# Editing a minibinder against a peptidase domain

An arginine sits in a loop of the Peptidase S24/S26A/S26B/S26C domain-containing protein, offering a binder both a charged tip and a long stem to lean against. An 85-residue minibinder was edited against the surrounding site, with each step compared to the best design so far, called the reference. All structures and binding effects came from a model's predictions, and none was measured.

Target sequence: MSDLDTPQEIFNTNCSTNSEPFALQNLGKYMIPEFSENCIVIIDPSMKIHNHAYTVVRYDMEIYFRQYIERGSRKFLICLNTQYDDIELKGEFTVVGCVIQQKQRKQKPLHYYHLNTSTKEMSFSASGTLKNNKEKQL

Starting binder: ELEIRFRYSEELGGLVVRIRFRRGNREYRFFMLFPFKDKELEAILRRVLGKEVKEVMEENDDIDEILFEVFDFFRSFLEEYFKRR

The two are predicted to dock like this:
Amino acid sequence: MSDLDTPQEIFNTNCSTNSEPFALQNLGKYMIPEFSENCIVIIDPSMKIHNHAYTVVRYDMEIYFRQYIERGSRKFLICLNTQYDDIELKGEFTVVGCVIQQKQRKQKPLHYYHLNTSTKEMSFSASGTLKNNKEKQL
Amino acid sequence: ELEIRFRYSEELGGLVVRIRFRRGNREYRFFMLFPFKDKELEAILRRVLGKEVKEVMEENDDIDEILFEVFDFFRSFLEEYFKRR
């Protein structure tokens, strides 16, 4: 039983929209240490961008996997690896989606959003978690 | 049953590959984005990818391992393809 073997969470695919989550491989070291080189990230196009989100963004004809950061009215794509420069978003950009999971070979996936089963609220965690089960962790 | 579909997305700036298959009573869906515009490469992938995915599925029981093996194929293939340019 893997984390992708519960089809009920994605059973509402009968809609004709193309907003289903998809996989992208992280080929660089821009996002270490949180995202290892060659990990696979699961992108949800239906997740709205928000401050601190891990995102895939198209800007200046390029695709970037970065952390989205708002500093006042200014917007940035941040590399978690501090050896690389950040990008300030000046002008039009397209949000492809937000990273909801990281998968590493032979490890359980890390999740960045979880649902509080009591309040039905979705929350973001910048540090990936192995399990979206708040009741056992509390 | 294995289904593979290819689509260029102007919005996403790349080749979207949808892989859908059934294993037991479950359906699995992988959508992959490759940020390139190369018609020759797409034509080659359309000819070879189905066989490669079927082989990976036959050799592996773990869904995440299948996903990684498919990406390994793509990476190795792309490296060889662009090396010959």

That arginine, target Arg105, initially formed salt bridges with Glu65, Glu69 and Asp72 on the binder's second helix. The same helix laid Leu67, Phe68 and Phe71 over target Ile40, while the binder's third strand met target Glu20 and Phe22.

## Step 1: Ile63 to Glu

Binder Ile63, on the second helix, had no lasting target contact. Changing it to Glu left computed binding about the same. The glutamate found no partner either, and the reference stayed.

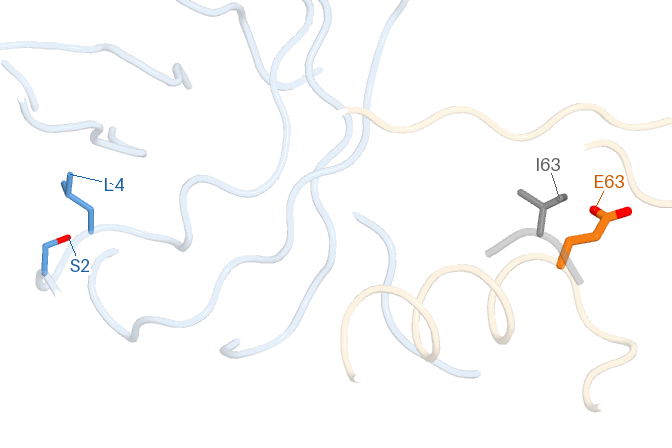
Binder Ile63 to Glu near target Ser2 and Leu4, with the old side chain gray, the new one orange and target residues blue. In every panel, a dashed line is a polar contact in that particular model; the discussion ignores those that don't recur across predictions.

## Step 2: Arg18 to His, Ile63 to Ala, Phe68 to Leu, Asp72 to Glu

Binder Arg18 and Ile63 had no steady partners, Phe68 lay against target Ile40, Lys103, Gln104 and Arg105, and Asp72 paired with that arginine. The predicted effect was neutral, and the edits were dropped. Leu68 kept much of the ring's packing, while Glu72 only brushed the target. A new backbone hydrogen bond between binder Leu33 and target Ala23 may have offset the losses.

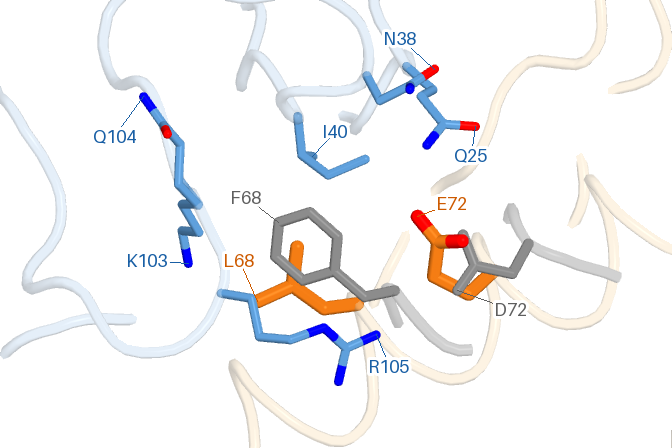
Binder Phe68 to Leu and Asp72 to Glu, with target Gln25, Ile40 and Arg105.

## Step 3: Glu11 to Lys

Glu11, in a binder loop, grazed target Arg58. Reversing its charge made no real difference to predicted binding and was not kept. Lysine's contact was just as faint, probably too faint for charge to matter.

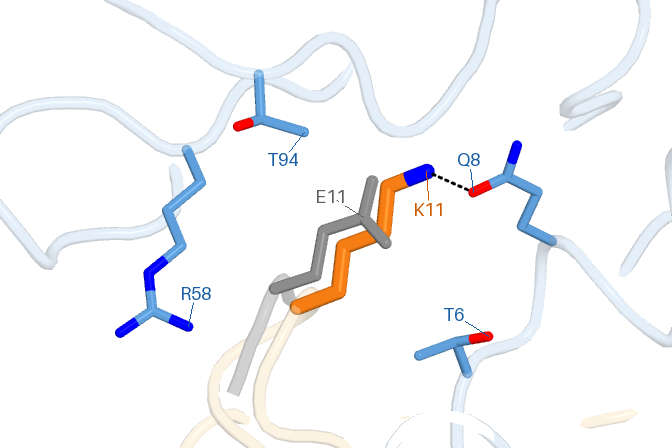
Binder Glu11 to Lys, with target Arg58 and Thr94.

## Step 4: Leu12 to Phe, Glu69 to Tyr

Binder loop residue Leu12 lightly touched target Ile63, and binder Glu69 paired with target Arg105. Computed binding went down. The variant could not be placed reliably, so its contacts offered no explanation.

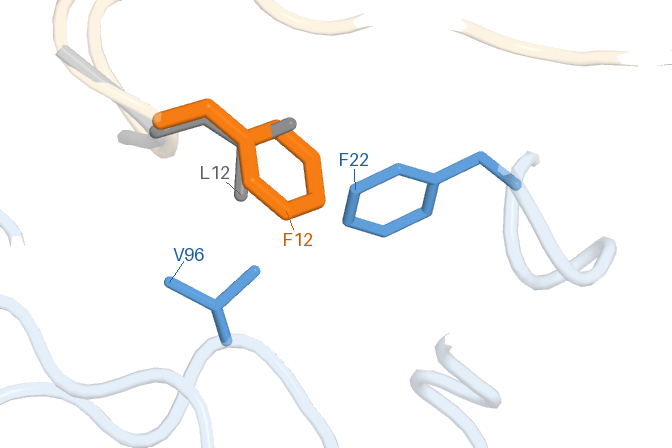
Binder Leu12 to Phe near target Phe22 and Val96, with the variant laid onto the earlier pose.

## Step 5: Glu10 to Ile, Leu33 to Met, Asp64 to Glu, Glu65 to Phe

Binder Glu10 and Leu33 lacked steady contacts, while Asp64 and Glu65 formed salt bridges with target Lys103 and Arg105, respectively. The set was predicted to impair binding severely. With no trustworthy pose and several edits at once, the cause remained unclear.

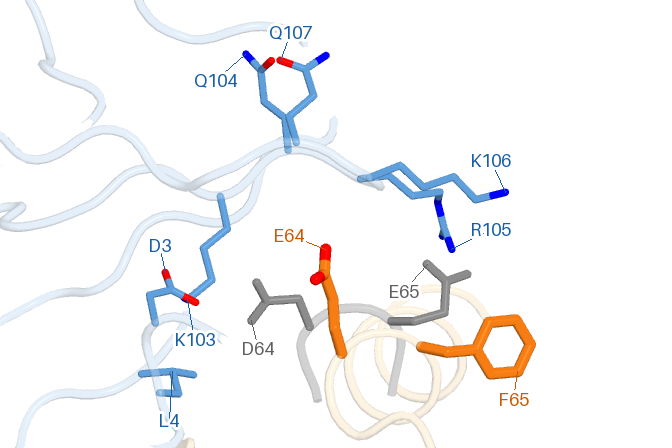
Binder Asp64 to Glu and Glu65 to Phe near target Lys103 and Arg105, overlaid on the earlier pose.

## Step 6: Arg26 to Lys, Glu27 to Leu, Arg29 to Ser, Arg75 to Asn

On the binder's third strand, Arg26 and Glu27 had no stable partners, and Arg29 paired with target Glu20. On its second helix, Arg75 hydrogen-bonded to target Gln25. Computed binding went up, and all four edits entered the reference.

Ser29 rested against target Ile10, which Leu27 also brushed, while Asn75 kept the hydrogen bond and Lys26 stayed free. Uncharged side chains may have suited that isoleucine better, though no edit was tested alone.

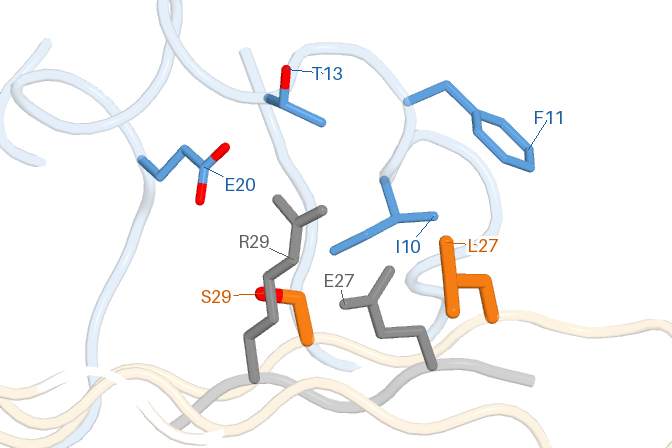
Binder Arg29 to Ser and Glu27 to Leu, with target Ile10 and Glu20.

## Step 7: Gly13 to Leu

Gly13, on the binder's second strand, scarcely reached target Arg58. Leucine was predicted to improve binding and was carried forward. It nestled against target Met61, Glu62 and Ile63, plausibly covering surface that glycine could not. The binder also shifted, pairing its Arg18 with target Glu20 and bringing its Leu33 onto target Leu24.

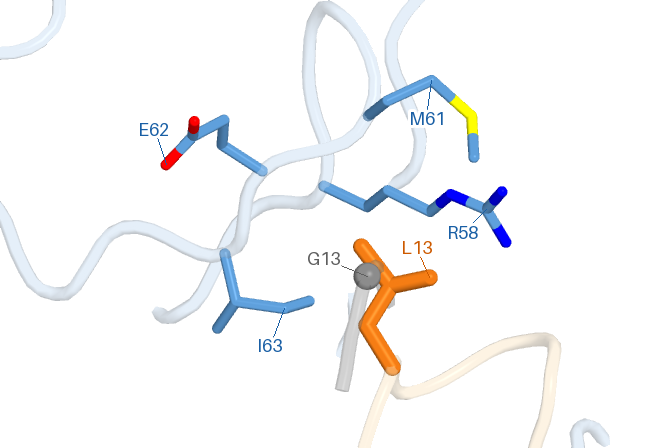
Binder Gly13 to Leu, with target Arg58, Met61, Glu62 and Ile63.

## Step 8: Glu65 to Leu

Binder Glu65 formed a salt bridge with target Arg105. With leucine there, computed binding held level, and the reference stood. Leu65 made no steady contact, and binder Glu69 also lost its bridge to the arginine. Those bridges appeared dispensable, although new contacts elsewhere may have compensated.

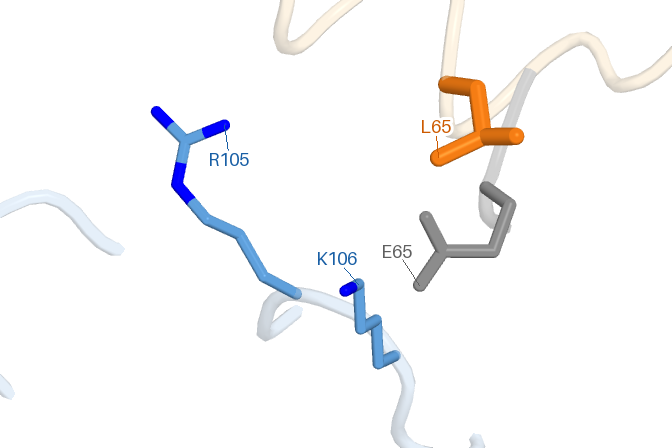
Binder Glu65 to Leu, with target Arg105 and Lys106.

## Step 9: Met32 to Tyr, Glu69 to Gln

Met32, on the binder's third strand, skimmed target Ala23, while binder Glu69 paired with target Arg105. The predicted effect was negative. Tyr32 and Gln69 only grazed target Thr6 and Arg105, respectively, and binder contacts with target Glu20 and Arg58 were lost. Since step 8 had shed the Glu69 bridge at no net cost, the wider rearrangement may have mattered more.

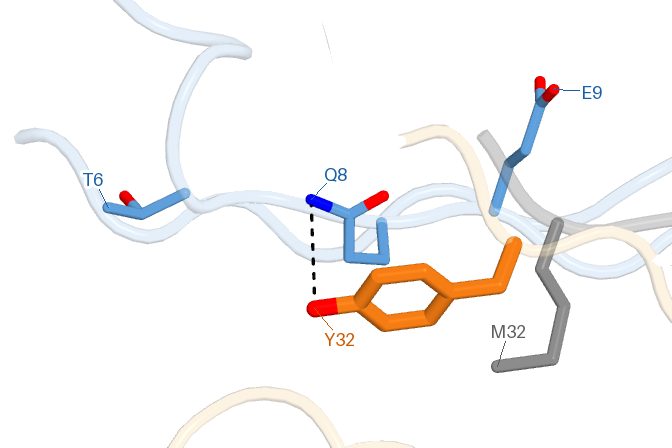
Binder Met32 to Tyr near target Thr6, Gln8 and Glu9, with the old binder laid onto the new pose.

## Step 10: Glu10 to Ile, Phe68 to Asp

Binder Glu10 had a backbone hydrogen bond with target Arg58, and binder Phe68 covered target Ile40 and Lys103 through Arg105. Computed binding went down sharply. The new isoleucine lost the hydrogen bond, and Asp68 gave up the packing, taking over from binder Asp64 as the partner of target Lys103. Either edit could have contributed.

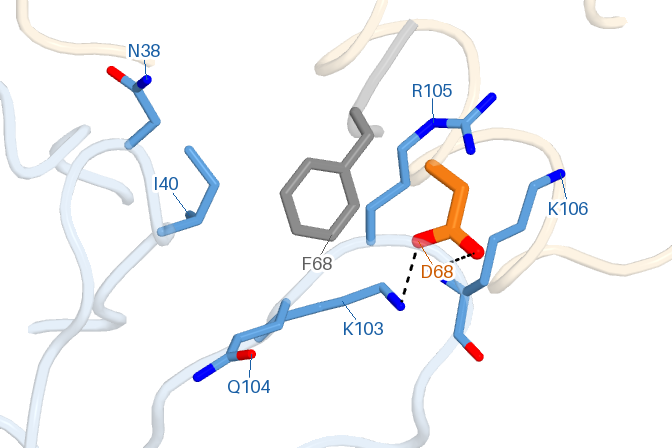
Binder Phe68 to Asp, with target Ile40, Lys103, Gln104 and Arg105.

## Step 11: Phe31 to Lys

Phe31, on the binder's third strand, lay against target Glu20 and Phe22 and shared a backbone hydrogen bond with target Ala23. The predicted effect of lysine was strongly positive, making this the reference.

Lys31 kept all those contacts. Its long carbon chain could pack in place of the ring, and its charge probably suited the acidic Glu20, though no salt bridge appeared between them. Elsewhere, binder Lys37 engaged target Met61 and Glu62, and binder Asp72 gained a hydrogen bond to target Gln25.

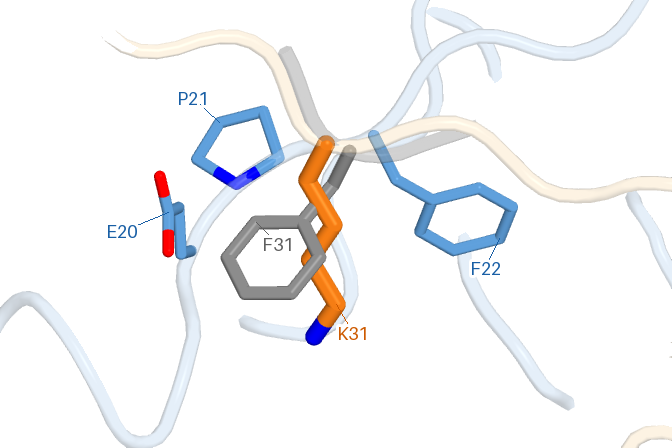
Binder Phe31 to Lys near target Glu20, Pro21 and Phe22, with the old binder laid onto the new pose.

## Step 12: Phe68 to Asp

Binder Phe68, still spanning target Ile40 and Lys103 through Arg105, was now changed alone. Aspartate was predicted to impair binding greatly. It again traded the packing for a salt bridge with target Lys103. Given that leucine was tolerated in step 2, this patch seemed to need hydrophobic cover despite its positive charges.

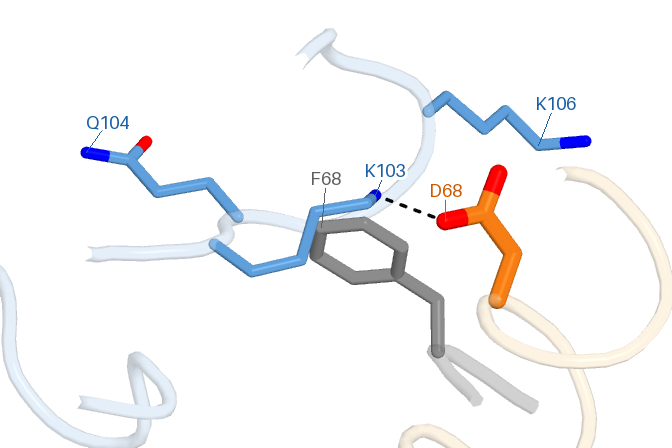
Binder Phe68 to Asp near target Lys103, Gln104 and Lys106, with the old binder laid onto the new pose.

## Step 13: Pro35 to Asp, Asp72 to Asn

Pro35, on the binder's third strand, rested on target Leu24, while binder Asp72 bonded to target Gln25 and Arg105. Computed binding went far down. Asp35 made no lasting contact, and neutral Asn72 merely brushed the arginine. Lost packing, lost charge pairing or both could have been responsible.

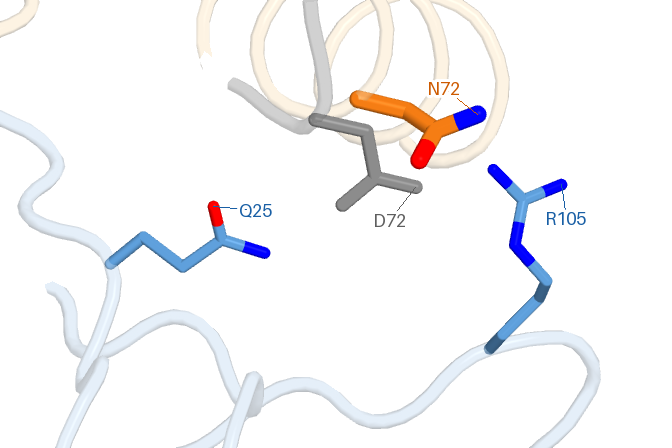
Binder Asp72 to Asn, with target Gln25 and Arg105.

## Step 14: Glu1 to Gly, Glu11 to Phe, Asn25 to Gly, Leu33 to Asn

In the binder's loops, Glu1 and Asn25 had no steady partners, and Glu11 had a backbone hydrogen bond with target Arg58. Binder Leu33 touched target Phe22 and Leu24 and paired its backbone with target Ala23. The predicted effect was strongly negative. Binder Phe11 settled on target Arg58, Thr94 and Val96, but Asn33 nearly lost touch with the target strand, a plausible but unisolated cause.

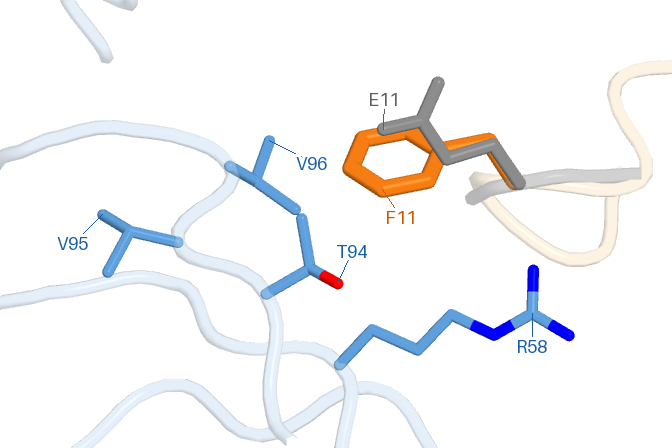
Binder Glu11 to Phe, with target Arg58, Thr94 and Val96.

## Step 15: Leu12 to Trp

Binder Leu12 now sat against target Val96. Tryptophan was predicted to impair binding by a wide margin. It still reached the valine, but binder Pro35 left target Leu24, and binder Arg18 lost its bridge to target Glu20. The bulky ring probably displaced the binder, consistent with the decline when phenylalanine appeared here in step 4.

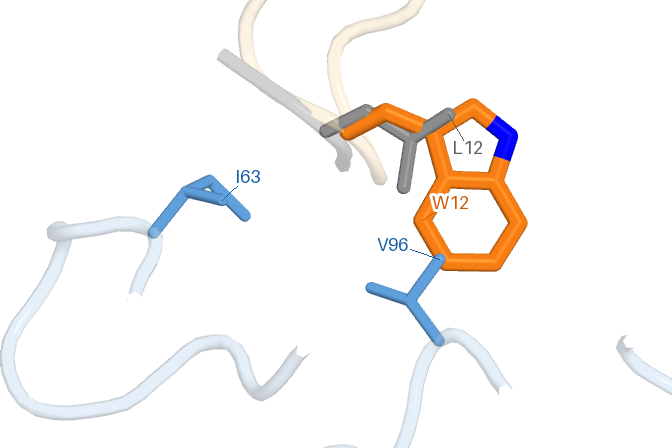
Binder Leu12 to Trp, with target Ile63 and Val96.

## Step 16: Glu11 to His, Lys31 to Glu, Leu33 to Ala, Phe71 to Tyr

Binder Glu11 bonded to target Arg58, binder Lys31 and Leu33 paired with the backbone of target Ala23, and binder Phe71 covered target Ala23 through Gln25 and Ile40. Computed binding went down steeply.

His11 moved onto target Val96 and Tyr71 hydrogen-bonded to target Ala23, but binder positions 31 and 33 lost their backbone pairing. Repulsion between Glu31 and target Glu20, along with alanine's reduced packing, may have loosened the strand.

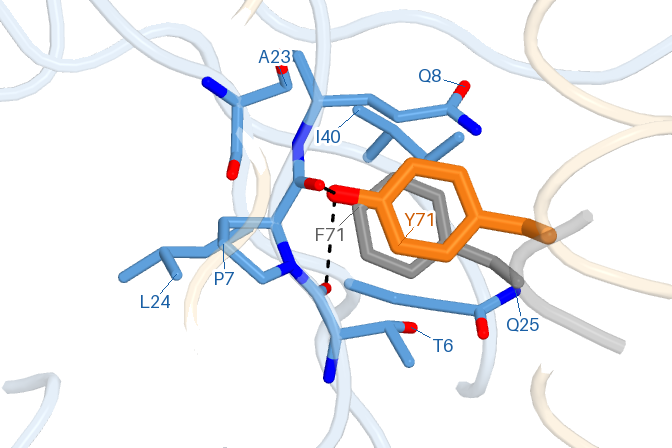
Binder Phe71 to Tyr, with target Ala23, Leu24, Gln25 and Ile40.

## Step 17: Phe21 to Tyr, Val48 to Glu

Neither Phe21, on the binder's second strand, nor Val48, on its first helix, steadily touched the target. The predicted effect was positive, and both edits joined the reference. The new residues also lacked target partners, so direct contacts did not explain the gain. An indirect effect was possible, as binder Asp64 and Leu67 settled against target Lys103.

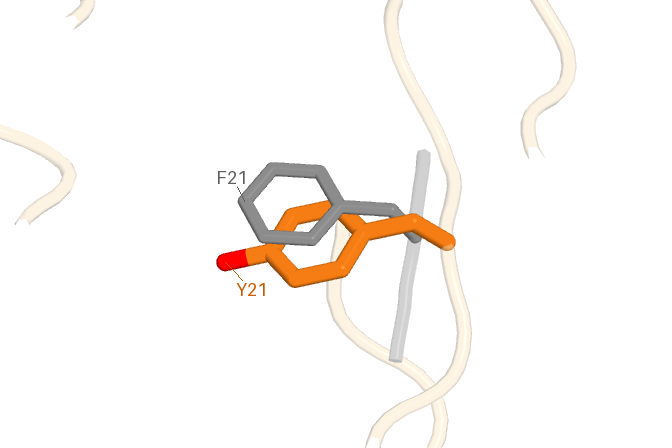
Binder Phe21 to Tyr, with the old binder laid onto the new pose and no target residue near enough to draw.

## Step 18: Leu67 to Ile

Leu67, on the binder's second helix, contacted target Ala23, Ile40 and Lys103. Computed binding was essentially unchanged, and the edit was not kept. Isoleucine lost the lysine contact but retained the others, suggesting some tolerance in hydrophobic shape.

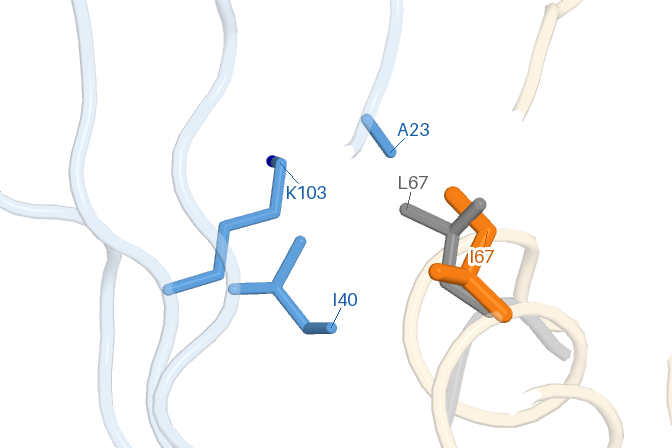
Binder Leu67 to Ile, with target Ala23, Ile40 and Lys103.

## The final design

The best design came from step 17 and also carried the edits of steps 6, 7 and 11. Its interface was confidently modelled, and its predicted binding was far better than at the start.

Final binder: ELEIRFRYSEELLGLVVRIRYRRGNKLYSFKMLFPFKDKELEAILRRELGKEVKEVMEENDDIDEILFEVFDFFNSFLEEYFKRR

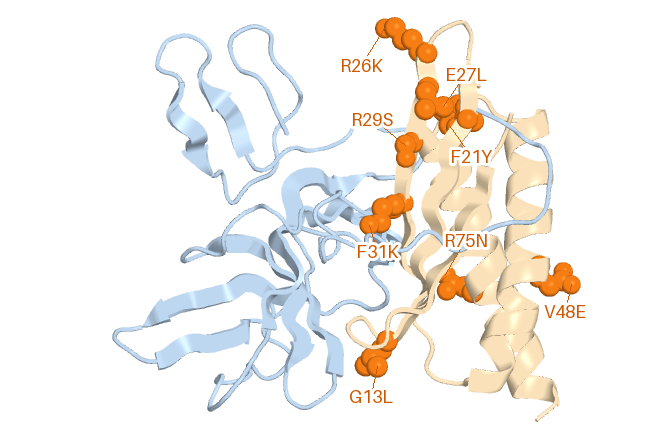
The final complex, with the target pale blue, the binder pale orange and side chains that differ from the start as orange spheres.

## What this target wanted

The predictions favored a binder strand paired with the backbone of target Ala23. Lys31, beside target Glu20 and Phe22, gave the clearest single gain, while nonpolar Leu33 and Pro35 covered target Leu24. Every variant that replaced those two, or put an acid at binder position 31, fared far worse, though always alongside other edits. Leucine suited binder positions 12 and 13, near target Val96 and Arg58, and aromatic bulk at 12 was disfavored.

On the binder's helix, the predictions favored hydrophobic residues at 67, 68 and 71 over target Ile40. Around them, acids at 64 and 72 met target Lys103 and Arg105, and a hydrogen-bonding side chain at 75 met target Gln25. The edit most clearly to avoid there was Phe68 to Asp, whose new salt bridge did not make up for the lost packing in computed binding.